# Designing a nanobody against a HicB family protein

The target is a HicB family protein from Prolixibacteraceae: MRKILVIIEKGTDGLFSAYTPETKSTVLNGQGTTVEEAMNNMKESMQEVIELYQETEQEVPDELQEPIEFEYKYDIPSVFNHFDEINLTTFSRKIGINPSLLRQYKNGLAYASKKQAEKIKKGLHELGKQLSSTQL

The starting nanobody, numbered sequentially along its chain, is: QVQLVEYGGGSVQAGGYLRLSCVASGSISNIHFLGWYRQAPGKERELVASIYGEDLRLYADSVKGRFTISRDNAKNTVYLQMNSLKPEDTAVYYCAAKTFLDRKEQYWGQGTQVTVSS

Predicted complex (target, then binder):
């Protein structure tokens, strides 16, 4: 399984970007008005690059051959845009952050300190553990 | 909307050289693919050289070591330097581009004729 790191960030232009800083053949880029659009746009870039190698009768680099697992690393605006199932008011109270302040972090109007970012990360991780262990 | 105009085609003897240029205009800030294609009579259009993103350059096997693609972002121009030309390089050469956020559209120039005589 080939693992490719993808950085997801919200830009100052309000668009989300996805890019692969560690690929050696070329950096793959994507943009969109949502994180999902940016991810899909980046995957389209990967497909276009693969097609260019094939069209020029070049061997596709190993790093771009399936199977590929994308590992996403998000900034705070991007993670809450992507996982919009999470109610910010309820989540912020659970992790001890003012709801208005978390909304500012999501919208890029304020930046979380390292301590506040760690609270957010731990909260997301704990929610993920609870969801994955839930039985119906 | 992207518009592309090719310059620099012509006739040359085998072993000669030509430099094609393609000037891009319109909504060009999102161009992430630039390429040169060629079409000889009775053949399908084929990719000859391309730049993807900032630095990925790929060439057809038939032109490797002879052709070089480059660009000048200040002039919004892409070039194809063609050295050691052969009669089989005779074709209409087309500039092509894609934009980053509208990948369904590939924009084409009108083409420029290159003729290489023995």
């Amino acid at each position: 399984m080939r693992k490719i790191l993808v950085i997801i960030e919200k830009g100052t232009d309000g668009l989300f970007s996805a890019y692969t800083p560690e690929t050696k053949s070329t950096v793959l880029n994507g943009q969109g008005t949502t994180v999902e659009e940016a991810m899909n746009n980046m995957k389209e870039s990967m497909q276009e690059v693969i097609e260019l190698y094939q069209e020029t009768e070049q061997e596709v680099p190993d790093e771009l051959q399936e199977p590929i697992e994308f590992e996403y690393k998000y900034d705070i605006p991007s993670v809450f845009n992507h996982f919009d199932e999470i109610n910010l008011t309820t989540f912020s109270r659970k992790i001890g952050i003012n709801p208005s302040l978390l909304r500012q972090y999501k919208n890029g109007l304020a930046y979380a300190s390292k301590k506040q970012a760690e609270k957010i990360k731990k909260g997301l991780h704990e929610l993920g553990k609870q969801l994955s262990s839930t039985q119906l | 909307q992207v518009q592309l105009v090719e310059y620099g085609g012509g006739s040359v003897q085998a072993g000669g050289y030509l430099r094609l240029s393609c000037v891009a205009s319109g909504s060009i800030s999102n161009i992430h693919f630039l390429g040169w294609y060629r079409q000889a009579p009775g053949k399908e259009r084929e990719l000859v050289a391309s730049i993807y993103g900032e630095d990925l350059r790929l060439y057809a096997d038939s032109v490797k070591g002879r052709f070089t693609i480059s660009r000048d972002n200040a002039k919004n121009t892409v070039y194809l330097q063609m050295n050691s030309l052969k009669p089989e390089d005779t074709a209409v050469y087309y500039c092509a581009a894609k934009t980053f956020l509208d990948r369904k559209e590939q924009y084409w120039g009108q083409g420029t004729q290159v003729t290489v005589s023995s």

Every structure and every effect on binding described here comes from computation, and none has been measured.

1. Is Y52E with F100M an upgrade over the reference, the best design so far and for now the starting one? No, it is a predicted downgrade. The binder's Tyr52, in CDR2, lies against the target's helical Ser45, Glu48, Val49 and Leu52 and hydrogen-bonds to Glu48, while Phe100, in CDR3, rests on the target's strand residues Asn29, Gly30 and Gln31. The variant cannot be placed reliably. Trading a ring for a negative charge beside Glu48 is a plausible cause, though methionine may contribute.

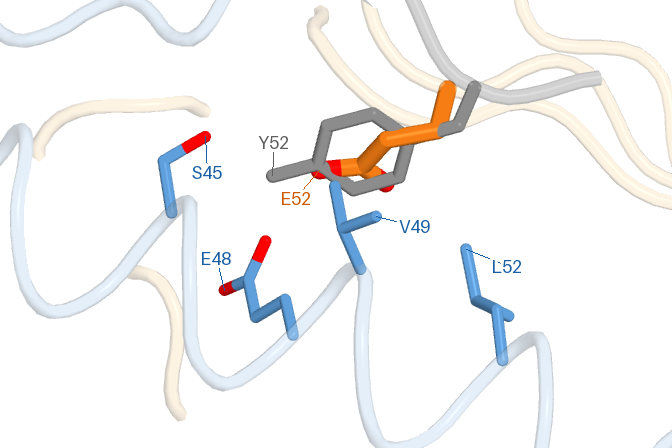
Y52E is shown with target Ser45, Glu48, Val49 and Leu52, the old side chain in gray, the new in orange and the target's residues in blue. The close-ups each come from a single predicted structure, whose polar contacts are dashed; the text goes by what most predictions agree on, which may be fewer bonds.

2. Does the design with L58Y and Y59Q bind less well than the reference? Yes, far less well, by prediction. In CDR2, Leu58 nestles against the target's Leu52 and Tyr53, and Tyr59 hydrogen-bonds through its backbone to the target's Gln58. No dependable model of the new complex emerges. Glutamine can offer the same backbone bond, so suspicion falls more on the bulky tyrosine at 58.

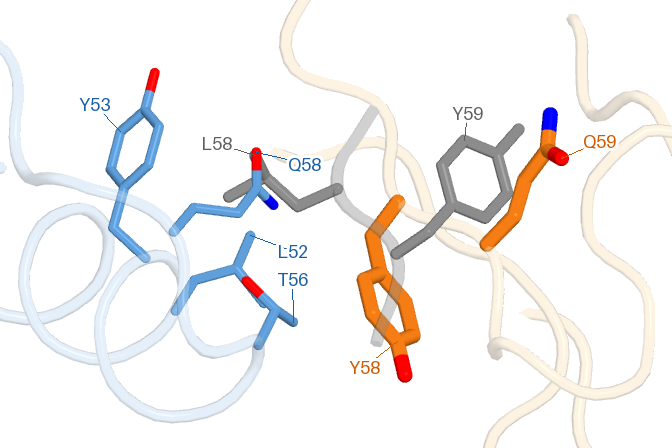
L58Y and Y59Q are shown with target Leu52, Tyr53, Thr56 and Gln58.

3. Where does the design with F33R and Y52S land relative to the reference? Far below it in predicted binding. The binder's Phe33, in CDR1, and Tyr52 both press on the target's Leu52. The new contacts are uncertain, but a charged arginine and a small serine probably cover that hydrophobic side chain poorly.

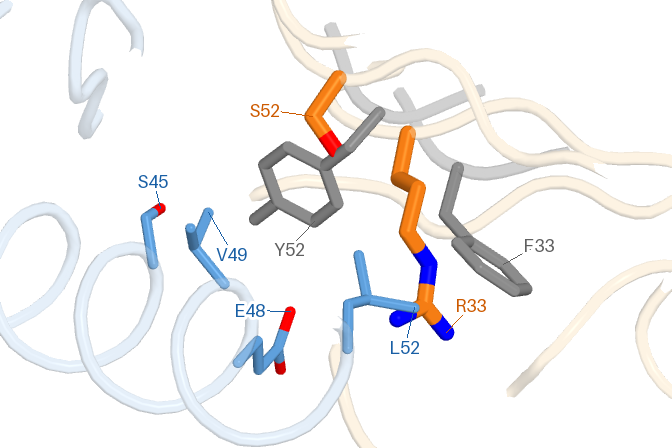
Y52S and F33R are shown with target Ser45, Glu48, Val49 and Leu52.

4. Up, down or flat: where does binding go after D55T and L56P? Sharply down, the prediction says. In CDR2, Asp55 only grazes the target's Thr26, whereas Leu56 sits against Thr26, Val49 and Tyr53. The variant finds no convincing position. Proline shortens the side chain's reach and constrains the backbone, so it may distort the loop, although its effect cannot be separated from threonine's.

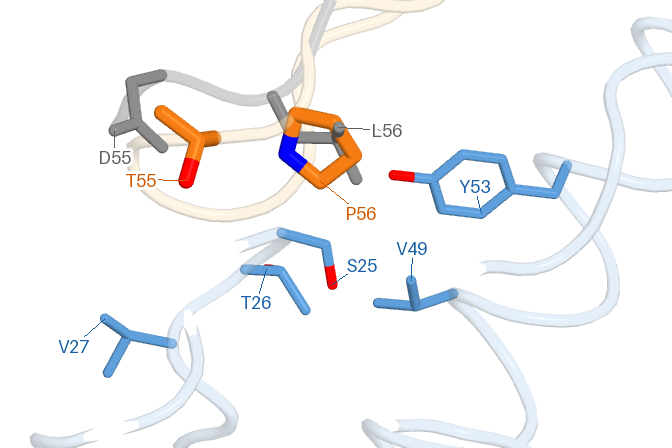
L56P and D55T are shown with target Ser25, Thr26, Val27, Val49 and Tyr53.

5. Is the CDR3 pair K98R and F100I an upgrade over the reference? Yes, it is a predicted upgrade. Arg98 keeps lysine's salt bridge to the target's Glu48, and Ile100 keeps phenylalanine's strand contacts and its backbone hydrogen bond to the target's Asn41. Nearby, the binder's Tyr52 gains a hydrogen bond to target Ser45, and its Arg103 gains one to the backbone of target Asn29. In exchange, Arg103 gives up a salt bridge to target Glu44 and a hydrogen bond to Ser45, and binder Leu56 leaves target Val49. CDR3 may be settling into a better fit, but neither substitution can claim the credit alone. Both enter the reference.

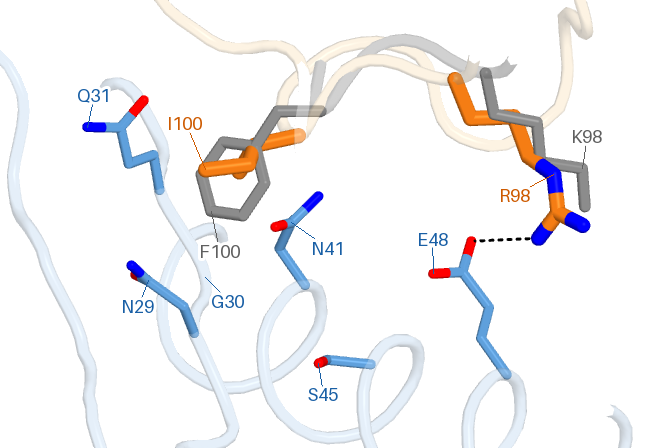
F100I and K98R are shown with target Asn29, Gly30, Gln31, Asn41, Ser45 and Glu48.

6. Does the L58A design bind less well than the reference? Yes, it is predicted to bind much less well. Leu58 spans the target's Leu52, Tyr53 and Thr56, and alanine no longer reaches Tyr53. Although binder Leu56 picks up Leu52, Phe33 loses it, framework Leu47 parts from target Glu55, and Arg98 loses its salt bridge. With only this residue changed, we can infer that leucine's length helps seat the wider interface.

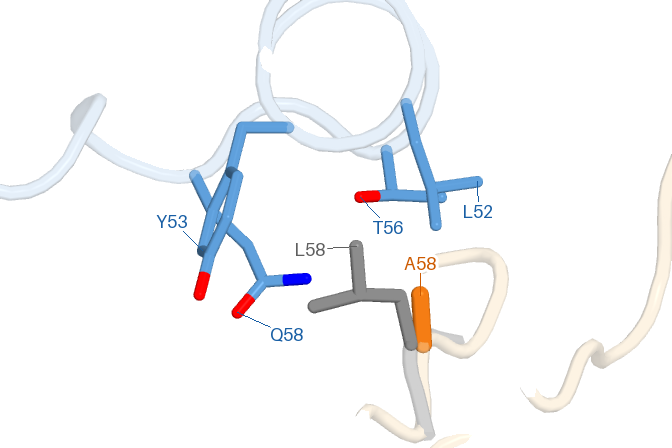
L58A is shown with target Leu52, Tyr53, Thr56 and Gln58.

7. Where does the design with D55H and D102N land? On par with the reference in predicted binding, so neither substitution is kept. Position 55 in CDR2 and position 102 in CDR3 make no lasting contact with the target before or after, which may be why removing their negative charges does so little.

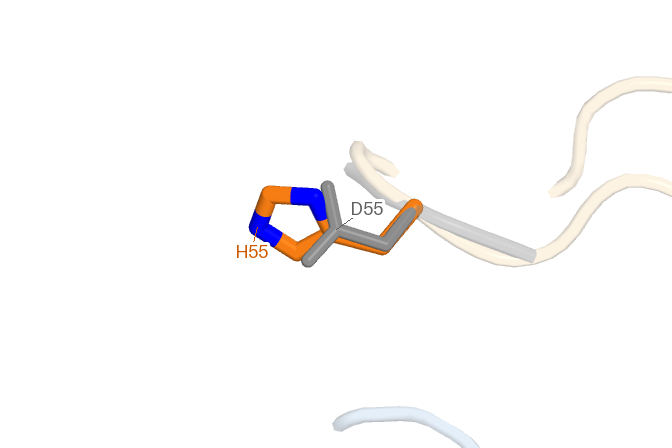
D55H is shown, with no target residue near enough to draw.

8. Is binding up, down or flat after D55H and E105K? Up, by prediction, and this design becomes the reference. Neither position 55 nor CDR3 position 105 holds on to the target in either form, so contacts do not explain the gain. A more positive binder might suit a site bearing the target's Glu44, Glu48, Glu55 and Glu57. Yet design 7 also sheds negative charge, without benefit, so the location of the charge may matter. That comparison points toward Lys105 without isolating it.

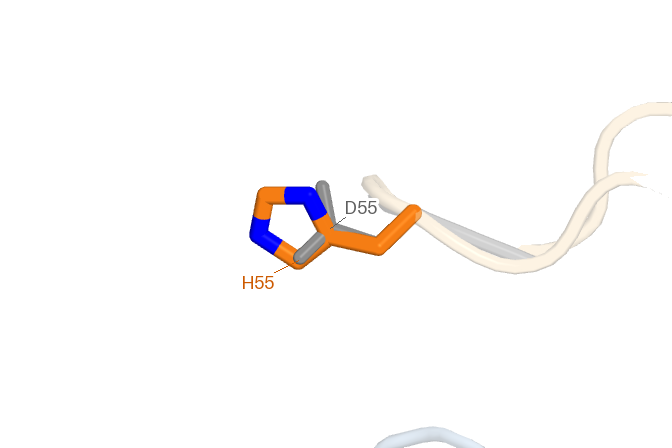
D55H is shown alone, as no target residue lies close by.

9. Is L56P with Y59F an upgrade over the reference? No, it is a steep predicted downgrade. In the reference, Leu56 leans on the target's Thr26 and Tyr53, and the backbone of Tyr59 bonds to the target's Gln58. The variant's placement is too uncertain to read. Phenylalanine removes only a hydroxyl that this bond does not use, so proline, shared with design 4, is the likelier cause.

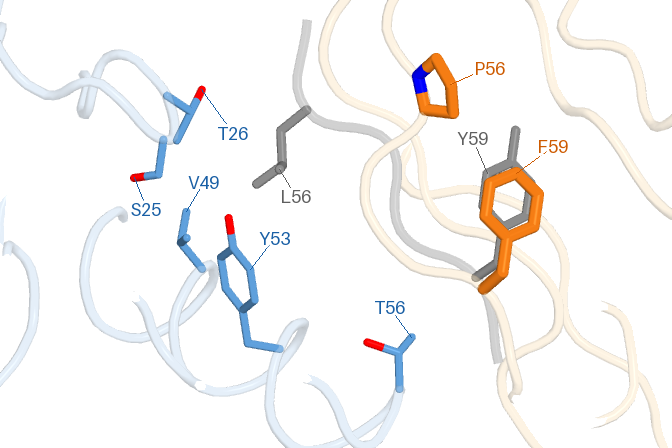
L56P and Y59F, overlaid on the earlier design's pose, are shown with target Ser25, Thr26, Val49, Tyr53 and Thr56.

10. Does the design with L58V and I100L bind less well than the reference? Yes, its computed binding is far weaker. Val58, like alanine, retains the target's Leu52 and Thr56 but misses Tyr53. Leu100 keeps the backbone bond to target Asn41, but touches Asn29 where isoleucine touches Gly30 and Gln31. The binder's Arg103 recovers its bonds to target Glu44 and Ser45, while Phe33 loses target Leu52 and Tyr52 loses a hydrogen bond to Ser45. Both replacements are hydrophobic, so shape appears to matter at one or both positions.

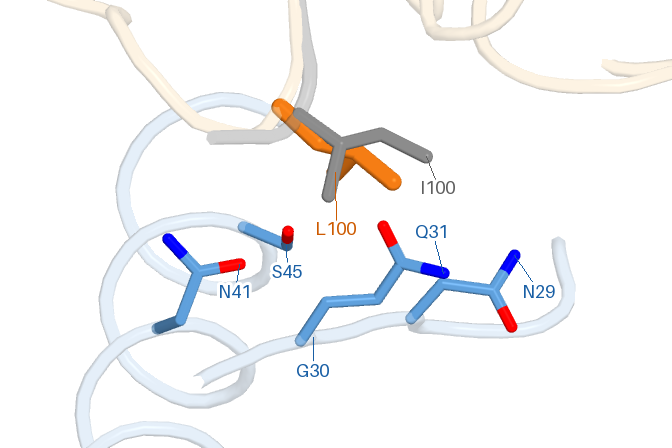
I100L is shown with target Asn29, Gly30, Gln31, Asn41 and Ser45.

11. Where do L56Q and I100V put the design relative to the reference? Far below it, as modelled. The binder's Leu56 meets target Thr26 and Tyr53, and its Ile100 meets target Gly30 and Gln31, but there is no trustworthy structure for their replacements. Glutamine is more polar than leucine and valine is shorter than isoleucine, so either could loosen the packing.

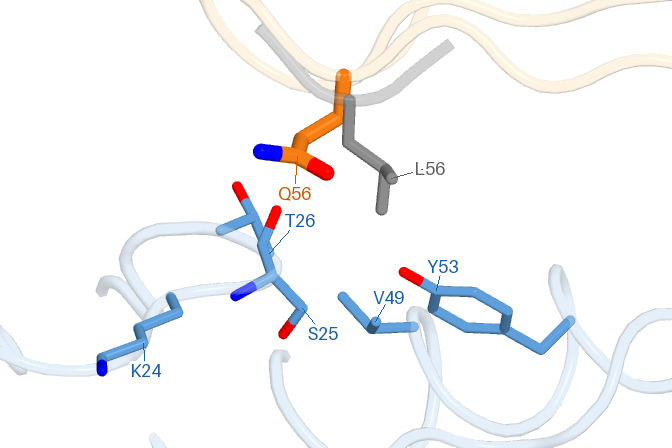
L56Q, overlaid on the earlier design's pose, is shown with target Lys24, Ser25, Thr26, Val49 and Tyr53.

12. Up, down or flat: what does G53N do to binding? The prediction is up, and Asn53 joins the reference. Glycine at this CDR2 position merely brushes the target's Thr26. Asparagine hydrogen-bonds to the backbone of target Val27 and to Asn29, where a loop leads into the strand. Its amide can both donate and accept such bonds, and they seem to outweigh a lost contact between binder Leu47 and target Glu55.

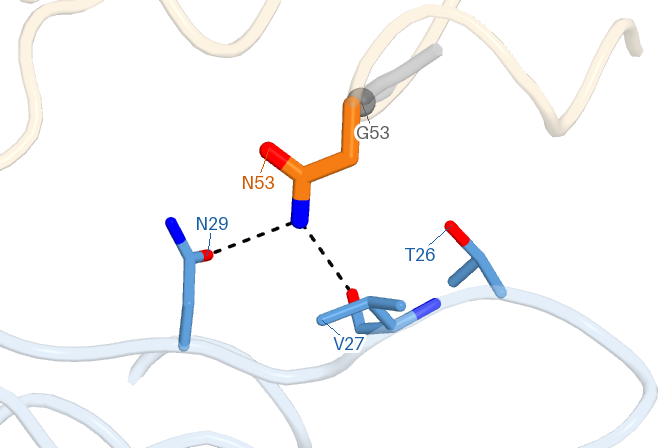
G53N is shown with target Thr26, Val27 and Asn29.

13. Is N53G with I100F, which restores the starting residues at both positions, an upgrade? No, it is a predicted downgrade from the reference. Glycine forfeits the bonds to target Val27 and Asn29. Phe100 keeps the backbone bond to target Asn41 but rests on Asn29 instead of Gly30 and Gln31. The binder's Leu101 also loses Gln31, though its Leu47 regains target Glu55. Given design 12, losing asparagine probably explains at least part of the drop, while phenylalanine's share is unclear.

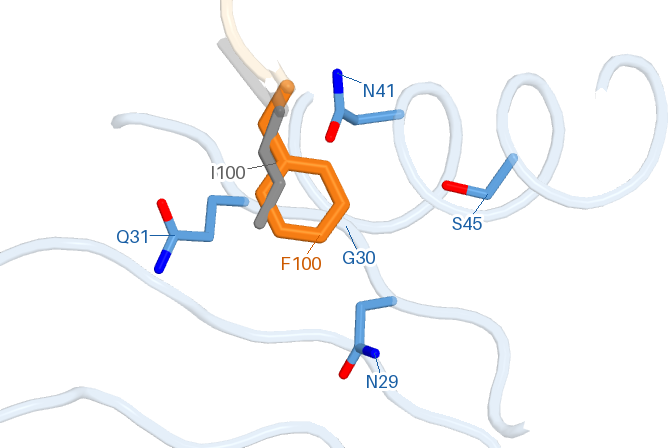
I100F is shown with target Asn29, Gly30, Gln31, Asn41 and Ser45.

14. Does the Y59H design bind less well than the reference? No, it is expected to bind about as well, and the reference stands. Histidine preserves the hydrogen bond to the target's Gln58, presumably because the binder's backbone supplies it. Binder Tyr52 loses a bond to the backbone of target Ser45 at little apparent cost.

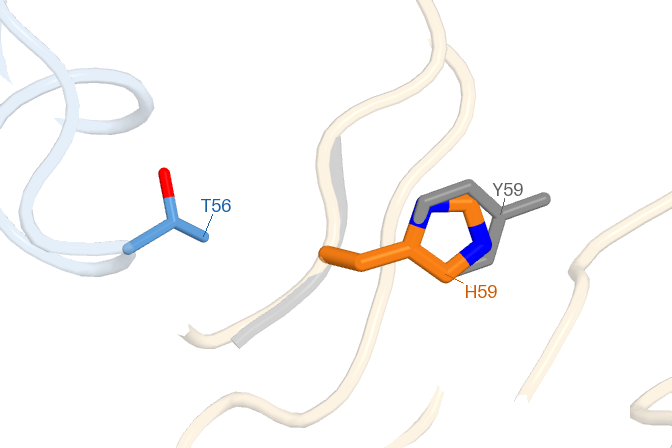
Y59H is shown with target Thr56.

15. Where does the Y59I design land relative to the reference? About level in predicted binding, so Tyr59 stays. The backbone bond to target Gln58 survives without a ring, while framework Asp61 trades its own bond to Gln58 for a backbone-to-backbone bond with target Thr56. This tolerance suggests that designs 2 and 9 suffer mainly from their substitutions at 58 and 56.

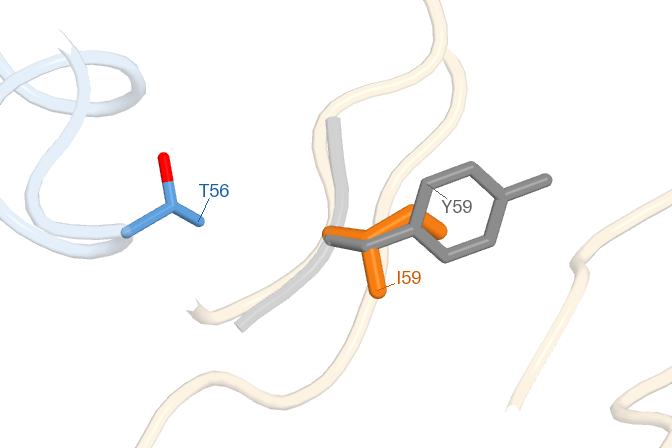
Y59I is shown with target Thr56.

The best overall is design 12, which carries G53N, D55H, K98R, F100I and E105K and is predicted to bind far better than the start, with a confidently modelled interface. Its sequence is: QVQLVEYGGGSVQAGGYLRLSCVASGSISNIHFLGWYRQAPGKERELVASIYNEHLRLYADSVKGRFTISRDNAKNTVYLQMNSLKPEDTAVYYCAARTILDRKKQYWGQGTQVTVSS

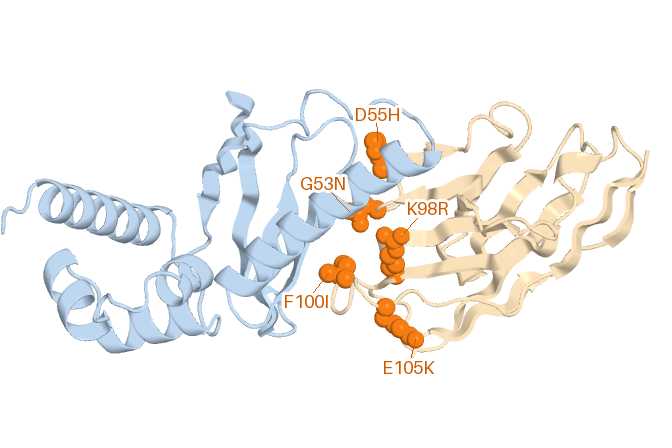
The whole final complex is shown with the target in pale blue, the binder in pale orange and the side chains that differ from the start as orange spheres.

So what does this target want from a binder? Along the target's helix, around Val49, Leu52 and Tyr53, the predictions favor hydrophobic cover from the binder's aromatic Phe33 and Tyr52 and its leucines at 56 and 58. The evidence is firmest for Leu58, which is long enough to reach Tyr53. The favored design also surrounds the target's Glu48 with salt bridges from Arg98 and Arg103 and hydrogen bonds from His32 and Tyr52, though His32 and Arg103 are never varied.

Toward the target's strands, the predictions favor a hydrogen-bonding asparagine at binder position 53 and, less certainly, isoleucine at 100 beside Leu101. The binder's His55 and Lys105 help as a pair without a steady contact, and its position 59 accepts quite different side chains. What the predictions discourage is shortening Leu58 and, judging from paired substitutions, tyrosine at 58, proline or glutamine at 56, and charged or small polar residues in place of the rings at 33 and 52.